# Editing an antibody Fv against a HicB-like antitoxin

The target is a HicB-like antitoxin domain-containing protein from Hyphomicrobiales.

Target sequence: MNYAIALIHEENGSFGISFPDFPGCISTASTIDEVIAKGGQALALHVEGMMEDGKTLPHLRGVRELRADPEMADWFEDATVAAIGVDLPKRVVRINISIDQGLLERIDRTAKALGQSRSAFLADAAKLHIADN

Starting Fv, with each chain numbered sequentially: VH: QVQLVQSGAEVKKPGASVKVSCKASGYTFTKYHITWVRQAPGQGLEWMGWIYPKRGKTNYAQRLQGRVTMTTDTSTSTAYMELRSLRSDDTAVYYCARGHPFLGIQINSGFGPWGQGTLVTVSS VL: DIQMTQSPSSLSASVGDRVTITCRASQSVYNVFNWYQQKPGKAPKLLISAADFLQSGVPSRFSGSGSGTDFTLTISSLQPDDFATYYCQQNYGGTSTFGQGTKLEIK

Predicted starting complex, target first:
Amino acid sequence: MNYAIALIHEENGSFGISFPDFPGCISTASTIDEVIAKGGQALALHVEGMMEDGKTLPHLRGVRELRADPEMADWFEDATVAAIGVDLPKRVVRINISIDQGLLERIDRTAKALGQSRSAFLADAAKLHIADN
Amino acid sequence: QVQLVQSGAEVKKPGASVKVSCKASGYTFTKYHITWVRQAPGQGLEWMGWIYPKRGKTNYAQRLQGRVTMTTDTSTSTAYMELRSLRSDDTAVYYCARGHPFLGIQINSGFGPWGQGTLVTVSS
Amino acid sequence: DIQMTQSPSSLSASVGDRVTITCRASQSVYNVFNWYQQKPGKAPKLLISAADFLQSGVPSRFSGSGSGTDFTLTISSLQPDDFATYYCQQNYGGTSTFGQGTKLEIK
Repeated sequence: MNYAIALIHEENGSFGISFPDFPGCISTASTIDEVIAKGGQALALHVEGMMEDGKTLPHLRGVRELRADPEMADWFEDATVAAIGVDLPKRVVRINISIDQGLLERIDRTAKALGQSRSAFLADAAKLHIADN
Repeated sequence: QVQLVQSGAEVKKPGASVKVSCKASGYTFTKYHITWVRQAPGQGLEWMGWIYPKRGKTNYAQRLQGRVTMTTDTSTSTAYMELRSLRSDDTAVYYCARGHPFLGIQINSGFGPWGQGTLVTVSS
Repeated sequence: DIQMTQSPSSLSASVGDRVTITCRASQSVYNVFNWYQQKPGKAPKLLISAADFLQSGVPSRFSGSGSGTDFTLTISSLQPDDFATYYCQQNYGGTSTFGQGTKLEIK
């Protein structure tokens, strides 16, 4: 679960929500509870639509980073700031590798002992090696 | 009460310029875009562009690029739209409207309230 | 430019009818989509913002739906006051485009 920063503004008893990292993702409602709920739904649909269109999902900026952006500074005036949960789909790609057969057998035995698939084991091992370097 | 009041009707000859004013009241003028929309007789709505008074930033419709200038005077809460090199097909009612405060580089929701409109007639 | 195609261009309906007007964008405009009503000699009036949010003072028989490229304005039970021209509008990405309008005539 990732969190996107949202800005909520009130005008004439209505509430608008927008997401600085997701241009065009907006909703409007009569109460703050409703606009937060609608905003979360709109964000989920927005992400889904971006994925269907093959678009790259944005980096989710924090409040400090957004306030430092001159293009965003005016949006914070009179705003209620919220963090809205969003699932960013992971993109899985198929790759082909060449590996020693004896090593592969050891990988498969170890993965089975850990309750993992071959792919999960290899991905975890790569993550650990990347973190150590 | 948010209100936008426009200058009066104008008659112009081809090749002239026109400058329409739009005085805003009842809200913080610098927090919202002002957008300009025109409507030729019997025709639909045509977006002309917007200006963001706080930063002076503008964005014009491609068809009008080079002929239109939008400005504001924040001390009087007044927006201006100047259209140059007028042609007969520029005859229209010109509206100003307040845009949504969710600005900048990406998004406005809807326009409102609107000015009463200014008829500009271009004829020889 | 994002093109907005309204359908139908005109229609006639009786008081009490359910009326549906559609608008299609040439590319996704997400939720940055609005509906306006305009009566002769008057400025347009914003009916619905953000695709589905009814503006204050607009009768509840009006509703909007859709996201992305396909949007619908519905009047659930047509009234005499609803005689007008209706415009859809996208406002995504720093530019704006209106549909060509739908003239609604009441029989």

Nothing here was measured: every structure and every effect on binding is a model's prediction.

## Round 1: heavy-chain F102I

The predicted effect of F102I on binding, judged against the starting design, is a reduction. In CDR-H3, F102 only grazes target W75, and the smaller isoleucine finds no steady partner. Heavy-chain L103 and Q106 gain contacts, but heavy-chain K31 and Y52 lose their hold on target D78 and D74, which may outweigh the gains. The start remains the working design.

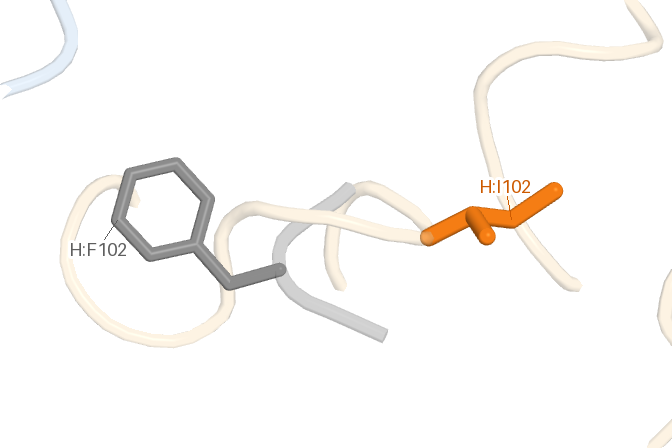
Heavy-chain F102I is overlaid with no target residue near enough to draw; close-ups show old side chains gray, new ones orange and target residues blue. In every panel, a dashed line is a polar contact in that particular model; some don't hold up in repeat predictions, and the text doesn't count them.

## Round 2: heavy-chain Y32L, L103F and N108Q

With these edits, the binder is predicted to grip the target better. Y32L gives up CDR-H1 packing on target E11. In CDR-H3, the larger F103 brushes target E71 and M72 as well as W75, while position 108 still has no steady partner. These faint contacts do not explain the gain. All three edits enter the working design.

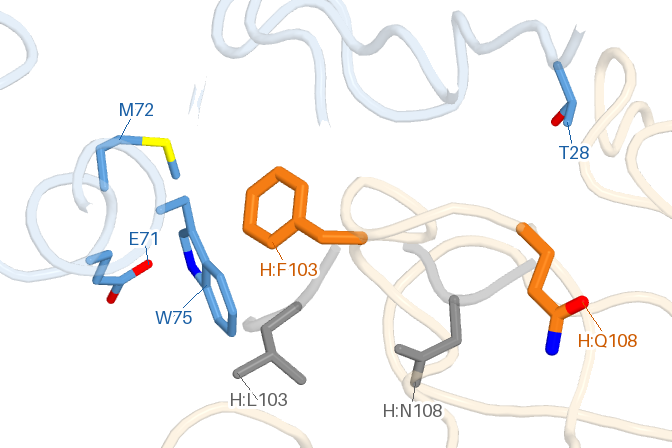
Heavy-chain L103F and N108Q are shown with target T28, E71, M72 and W75.

## Round 3: heavy-chain H33M, Y52H, I105N and I107T

This variant versus the working design: much weaker, by prediction. H33 in CDR-H1, Y52 in CDR-H2 and I105 in CDR-H3 all pack on target W75, and none of their replacements does. The hydrogen bond from Y52 to target D74 also goes. In a shifted pose, T107 reaches target E10, E11 and T28, apparently too little to repay uncovering the tryptophan. The edits are dropped.

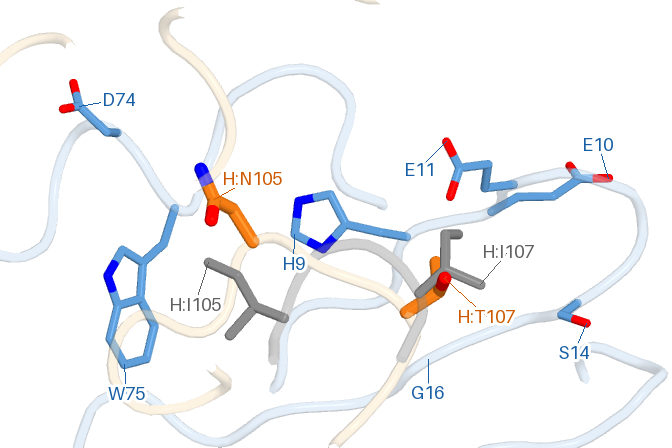
Heavy-chain I107T and I105N are shown with target H9, E10, E11, D74 and W75.

## Round 4: heavy-chain Q106D, light-chain D52E and F53Y

Our calculations indicate that these edits strongly disfavor complex formation. In CDR-L2, glutamate keeps D52's charge but loses its salt bridge to target K38, a reminder that reach matters too. Y53 retains only target T28 from F53's packing on S14, T28 and A29. Heavy-chain D106 loses a slight touch on target G16. The working design stands.

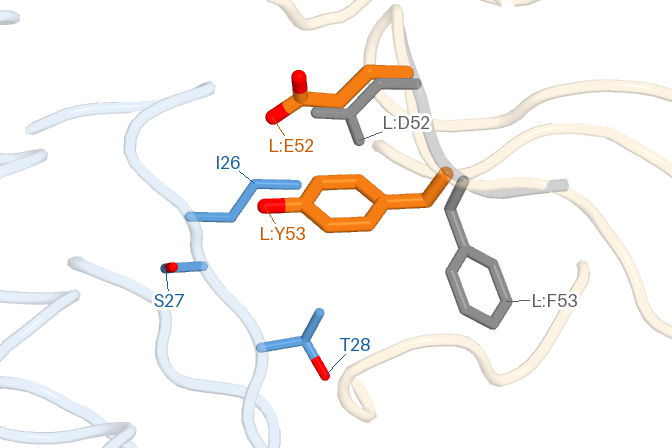
Light-chain F53Y and D52E are overlaid near target I26, S27 and T28.

## Round 5: heavy-chain Y52N and S109F, light-chain F53N and Y92F

According to the structural model, these edits greatly decrease binding. They alter three aromatics that rest on the target: heavy-chain Y52 on D74 and W75, light-chain F53 around T28, and light-chain Y92 on G24. They also add bulk beside target I26. The variant has no reliable placement, so its contacts cannot be interpreted, and it is discarded.

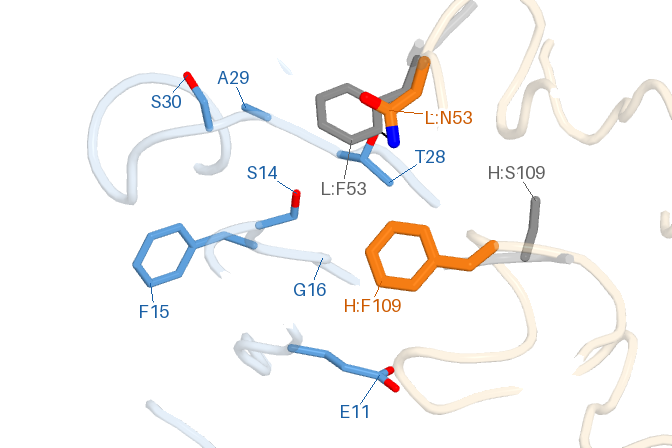
Light-chain F53N and heavy-chain S109F are shown with target S14, G16, T28 and A29.

## Round 6: heavy-chain Y52N, R55A and S109W, light-chain N31S

The predicted effect on binding is a large reduction. N52 and A55 give up CDR-H2's hydrogen bond and one of its salt bridges to target D74. The pose shifts and W109 packs on target I26, but light-chain S31 loses the hydrogen bond N31 made to that residue's backbone. The added packing seems a poor trade for these polar contacts. Nothing is kept.

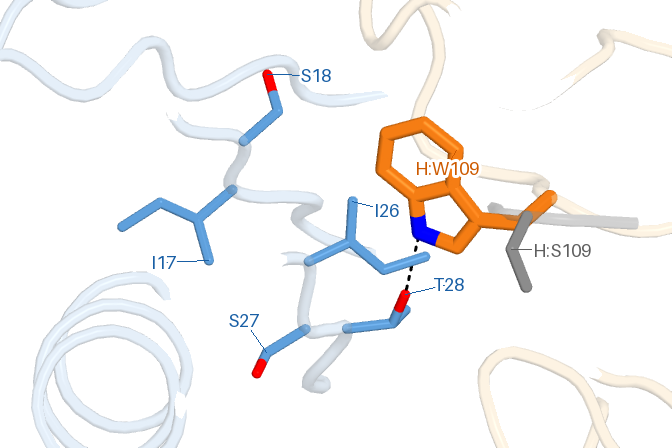
Heavy-chain S109W is shown with target I17, S18, I26, S27 and T28.

## Round 7: heavy-chain H33L, R55H and I105L

With these edits, the binder is expected to grip the target worse. L33 leaves target W75, and L105 keeps W75 but loses target S18. The mostly neutral H55 offers target D74 a hydrogen bond in place of a salt bridge. As the pose shifts, salt bridges to target E71 and E11 also break, so weaker charge pairing is a plausible cause. The working design is unchanged.

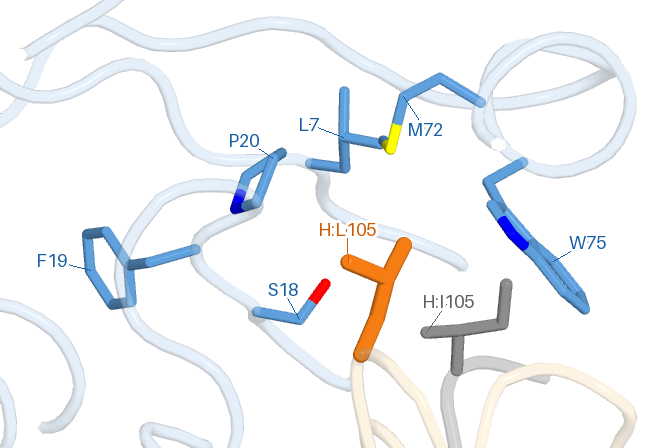
Heavy-chain I105L is overlaid near target L7, S18, M72 and W75.

## Round 8: heavy-chain F102I and I105P, light-chain N31L and F33L

This variant versus the working design: stronger, by prediction. The pose shifts, and position 102 trades target P23 for E11, S14, F15 and G16. Heavy-chain F103 gains packing on target G16, I17 and S27, while P105 lies against target D74 and W75. In CDR-L1, L31 packs on target I26 without N31's hydrogen bond, and position 33 still makes no steady contact.

CDR-H3 appears to seat its nonpolar side chains on the target's strands, perhaps helped by proline's restricted backbone. F102I alone was unfavorable in round 1, so any benefit from it depends on context. All four edits join the working design.

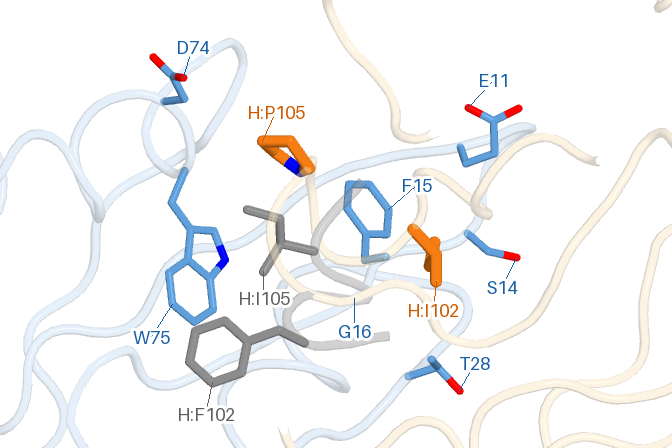
Heavy-chain F102I and I105P are overlaid near target E11, S14, F15, G16, D74 and W75.

## Round 9: heavy-chain K54S, P101V, I102D and I107T

Our calculations indicate that this set strongly disfavors complex formation. S54 cannot replace K54's salt bridges to target D74 and E77. The pose moves, V101 leaves target E11, and D102 abandons the S14–G16 strand. T107 trades target W75 for the contacts it made in round 3, again without rescuing the variant. The edits are dropped.

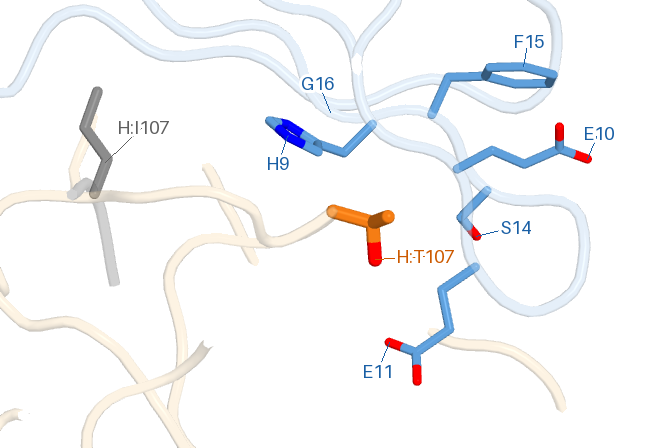
Heavy-chain I107T is overlaid near target H9, E10, E11 and S14.

## Round 10: heavy-chain G99T, F103Y, P105I and Q106N

According to the structural model, these CDR-H3 edits decrease binding. Y103 hydrogen-bonds to target T28 but loses F103's packing on I17, S18 and S27, suggesting that a hydroxyl fits poorly here. The shorter N106 loses a hydrogen bond to the backbone of target E71. I105 keeps proline's partners, and position 99 stays out of contact. The working design stands.

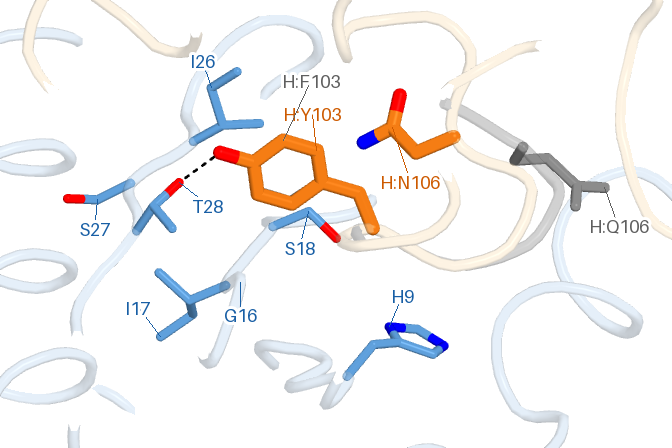
Heavy-chain F103Y and Q106N are shown with target G16, I17, S18, I26 and T28.

## Round 11: heavy-chain R55F, I102T and G104Y, light-chain Y92W

The computed effect on binding is a large reduction. F55 has no charge to pair with target D74. In a shifted pose, T102 leaves its strand for a backbone hydrogen bond with target G24, and light-chain W92 loses target P23. Y104 gains target E71 and W75, though its bulk may help displace the loop. None of this is carried forward.

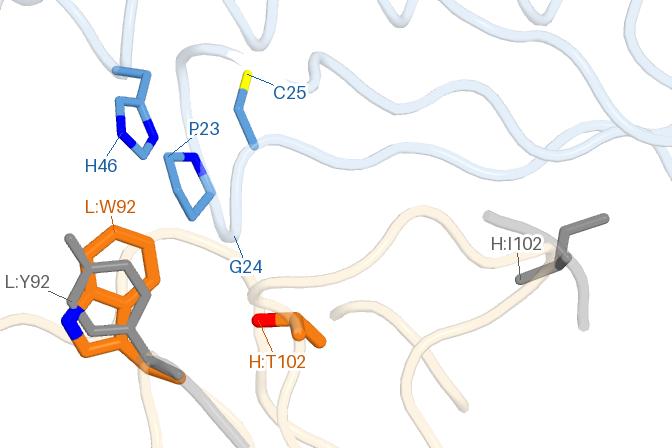
Heavy-chain I102T and light-chain Y92W are overlaid near target P23, G24, C25 and H46.

## Round 12: heavy-chain I102D

With I102D, the binder is predicted to grip the target worse. Isoleucine's packing on target E11 and S14–G16 disappears, the pose shifts, and heavy-chain F103 loses target G16 and I17. This single edit shows that position 102 matters. A carboxylate is probably costly to bury here, especially near the acidic E11. Isoleucine stays.

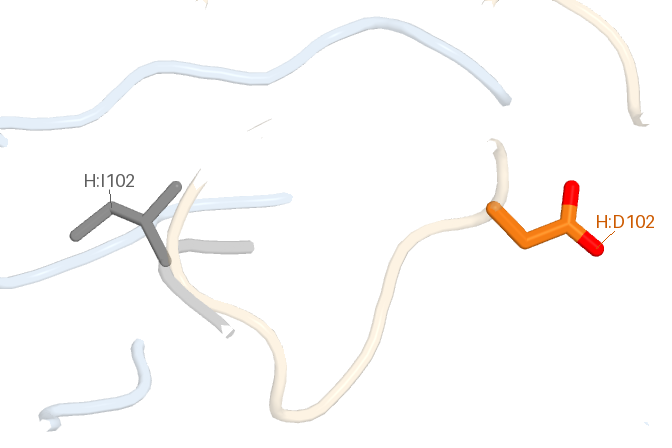
Heavy-chain I102D is overlaid with no target residue near enough to draw.

## Round 13: heavy-chain I102Y, light-chain V32Q and A50W

This variant versus the working design: much weaker, by prediction. Y102 loses isoleucine's strand contacts, light-chain Q32 only skims target G24 and I26, and light-chain W50 packs on I26 as alanine did. The pose shifts, and heavy-chain F103 loses target I17, I26 and S27. Crowding by the larger side chains is a possible cause. The edits are discarded.

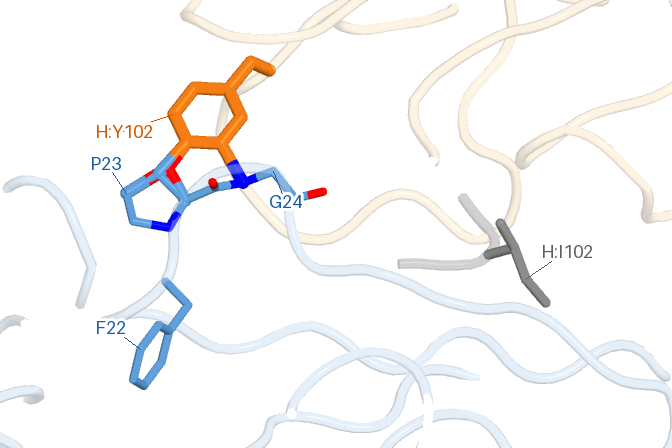
Heavy-chain I102Y is overlaid near target F22, P23 and G24.

## Round 14: heavy-chain Y52F and F103Y, light-chain Y92A

Our calculations indicate that these edits strongly disfavor complex formation. F52 still packs on target D74 but lacks the hydroxyl to hydrogen-bond with it. A92 is too small to cover target P23 and G24 from CDR-L3. In the shifted pose, Y103 leaves the strands for P23, again suggesting that tyrosine substitutes poorly here. The working design stands.

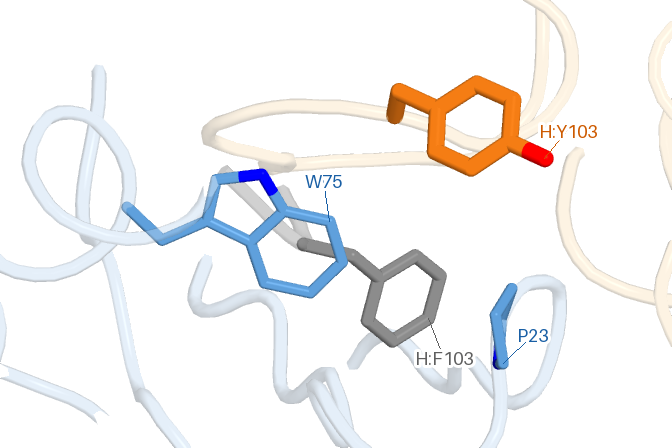
Heavy-chain F103Y is overlaid near target P23 and W75.

## Round 15: heavy-chain I107P

According to the structural model, I107P increases binding. Proline touches target W75 less than isoleucine does, but its neighbors rearrange. Heavy-chain Q106 now hydrogen-bonds to target S18 and heavy-chain Q108 to the backbone of target G24, while hydrogen bonds to target E71 and W75 are lost. The benefit probably comes from shaping CDR-H3. P107 enters the working design.

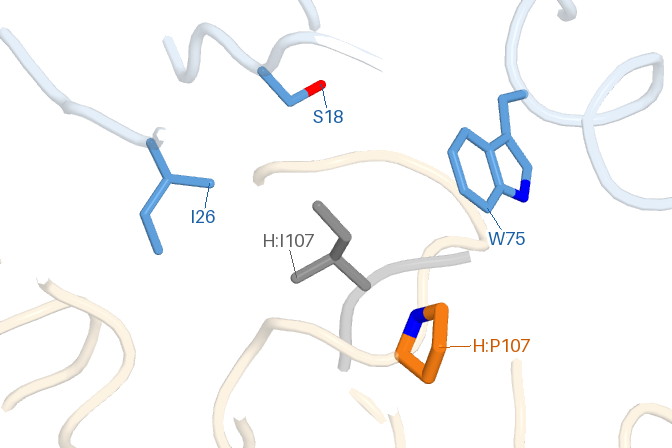
Heavy-chain I107P is shown with target S18, I26 and W75.

## Round 16: heavy-chain F103L, P105I, Q106N and Q108N

The predicted effect on binding is a large reduction. L103 loses the ring's packing on target G16, I17, I26 and T28, and I105 keeps target W75 but not D74. The asparagines, each a carbon shorter than glutamine, seem unable to sustain the hydrogen bonds to target S18 and G24. The edits are dropped.

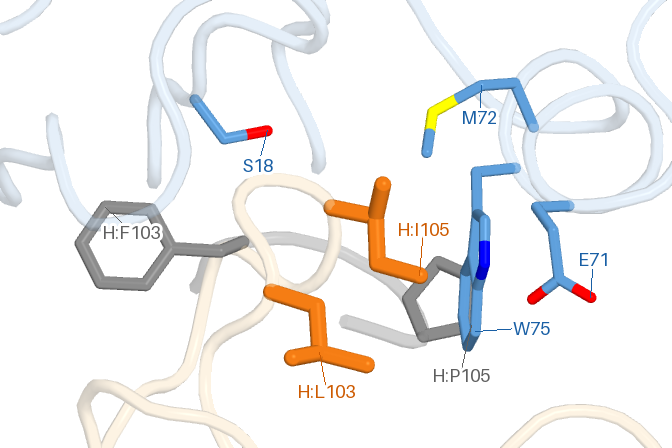
Heavy-chain F103L and P105I are overlaid near target S18, E71, M72 and W75.

## What this target wants from a binder

The best design comes from round 15. It carries heavy-chain Y32L, F102I, L103F, I105P, I107P and N108Q, with light-chain N31L and F33L. Its interface is modelled with confidence, and it is predicted to bind far better than the start.

Final sequence: VH: QVQLVQSGAEVKKPGASVKVSCKASGYTFTKLHITWVRQAPGQGLEWMGWIYPKRGKTNYAQRLQGRVTMTTDTSTSTAYMELRSLRSDDTAVYYCARGHPIFGPQPQSGFGPWGQGTLVTVSS VL: DIQMTQSPSSLSASVGDRVTITCRASQSVYLVLNWYQQKPGKAPKLLISAADFLQSGVPSRFSGSGSGTDFTLTISSLQPDDFATYYCQQNYGGTSTFGQGTKLEIK

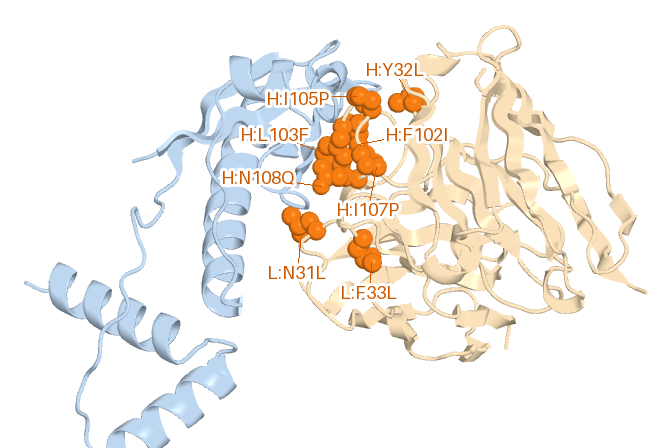
The final complex shows the target pale blue, the binder pale orange and the changed side chains as orange spheres.

The predictions favor nonpolar CDR-H3 side chains on the target's strands: heavy-chain I102 on S14–G16 and F103 on G16, I17, I26 and T28. They favor prolines at heavy-chain 105 and 107 near target W75, and glutamines at 106 and 108 long enough to reach target S18 and G24.

The target's acidic E71, D74, E77 and D78 appear to want positive partners, supplied by heavy-chain K31, K54, R55 and K57, plus the Y52 hydroxyl at D74. Light-chain Y30, L31, V32, A50, F53 and Y92 add packing around target G24, I26 and T28, while light-chain D52 pairs with target K38.

The predictions argue against aspartate at heavy-chain 102, tyrosine or leucine at 103, removing CDR-H2's positive charges, and replacing heavy-chain Y52 or light-chain F53 and Y92. Of these warnings, only the first rests on an isolated edit; the others are inferred from combinations.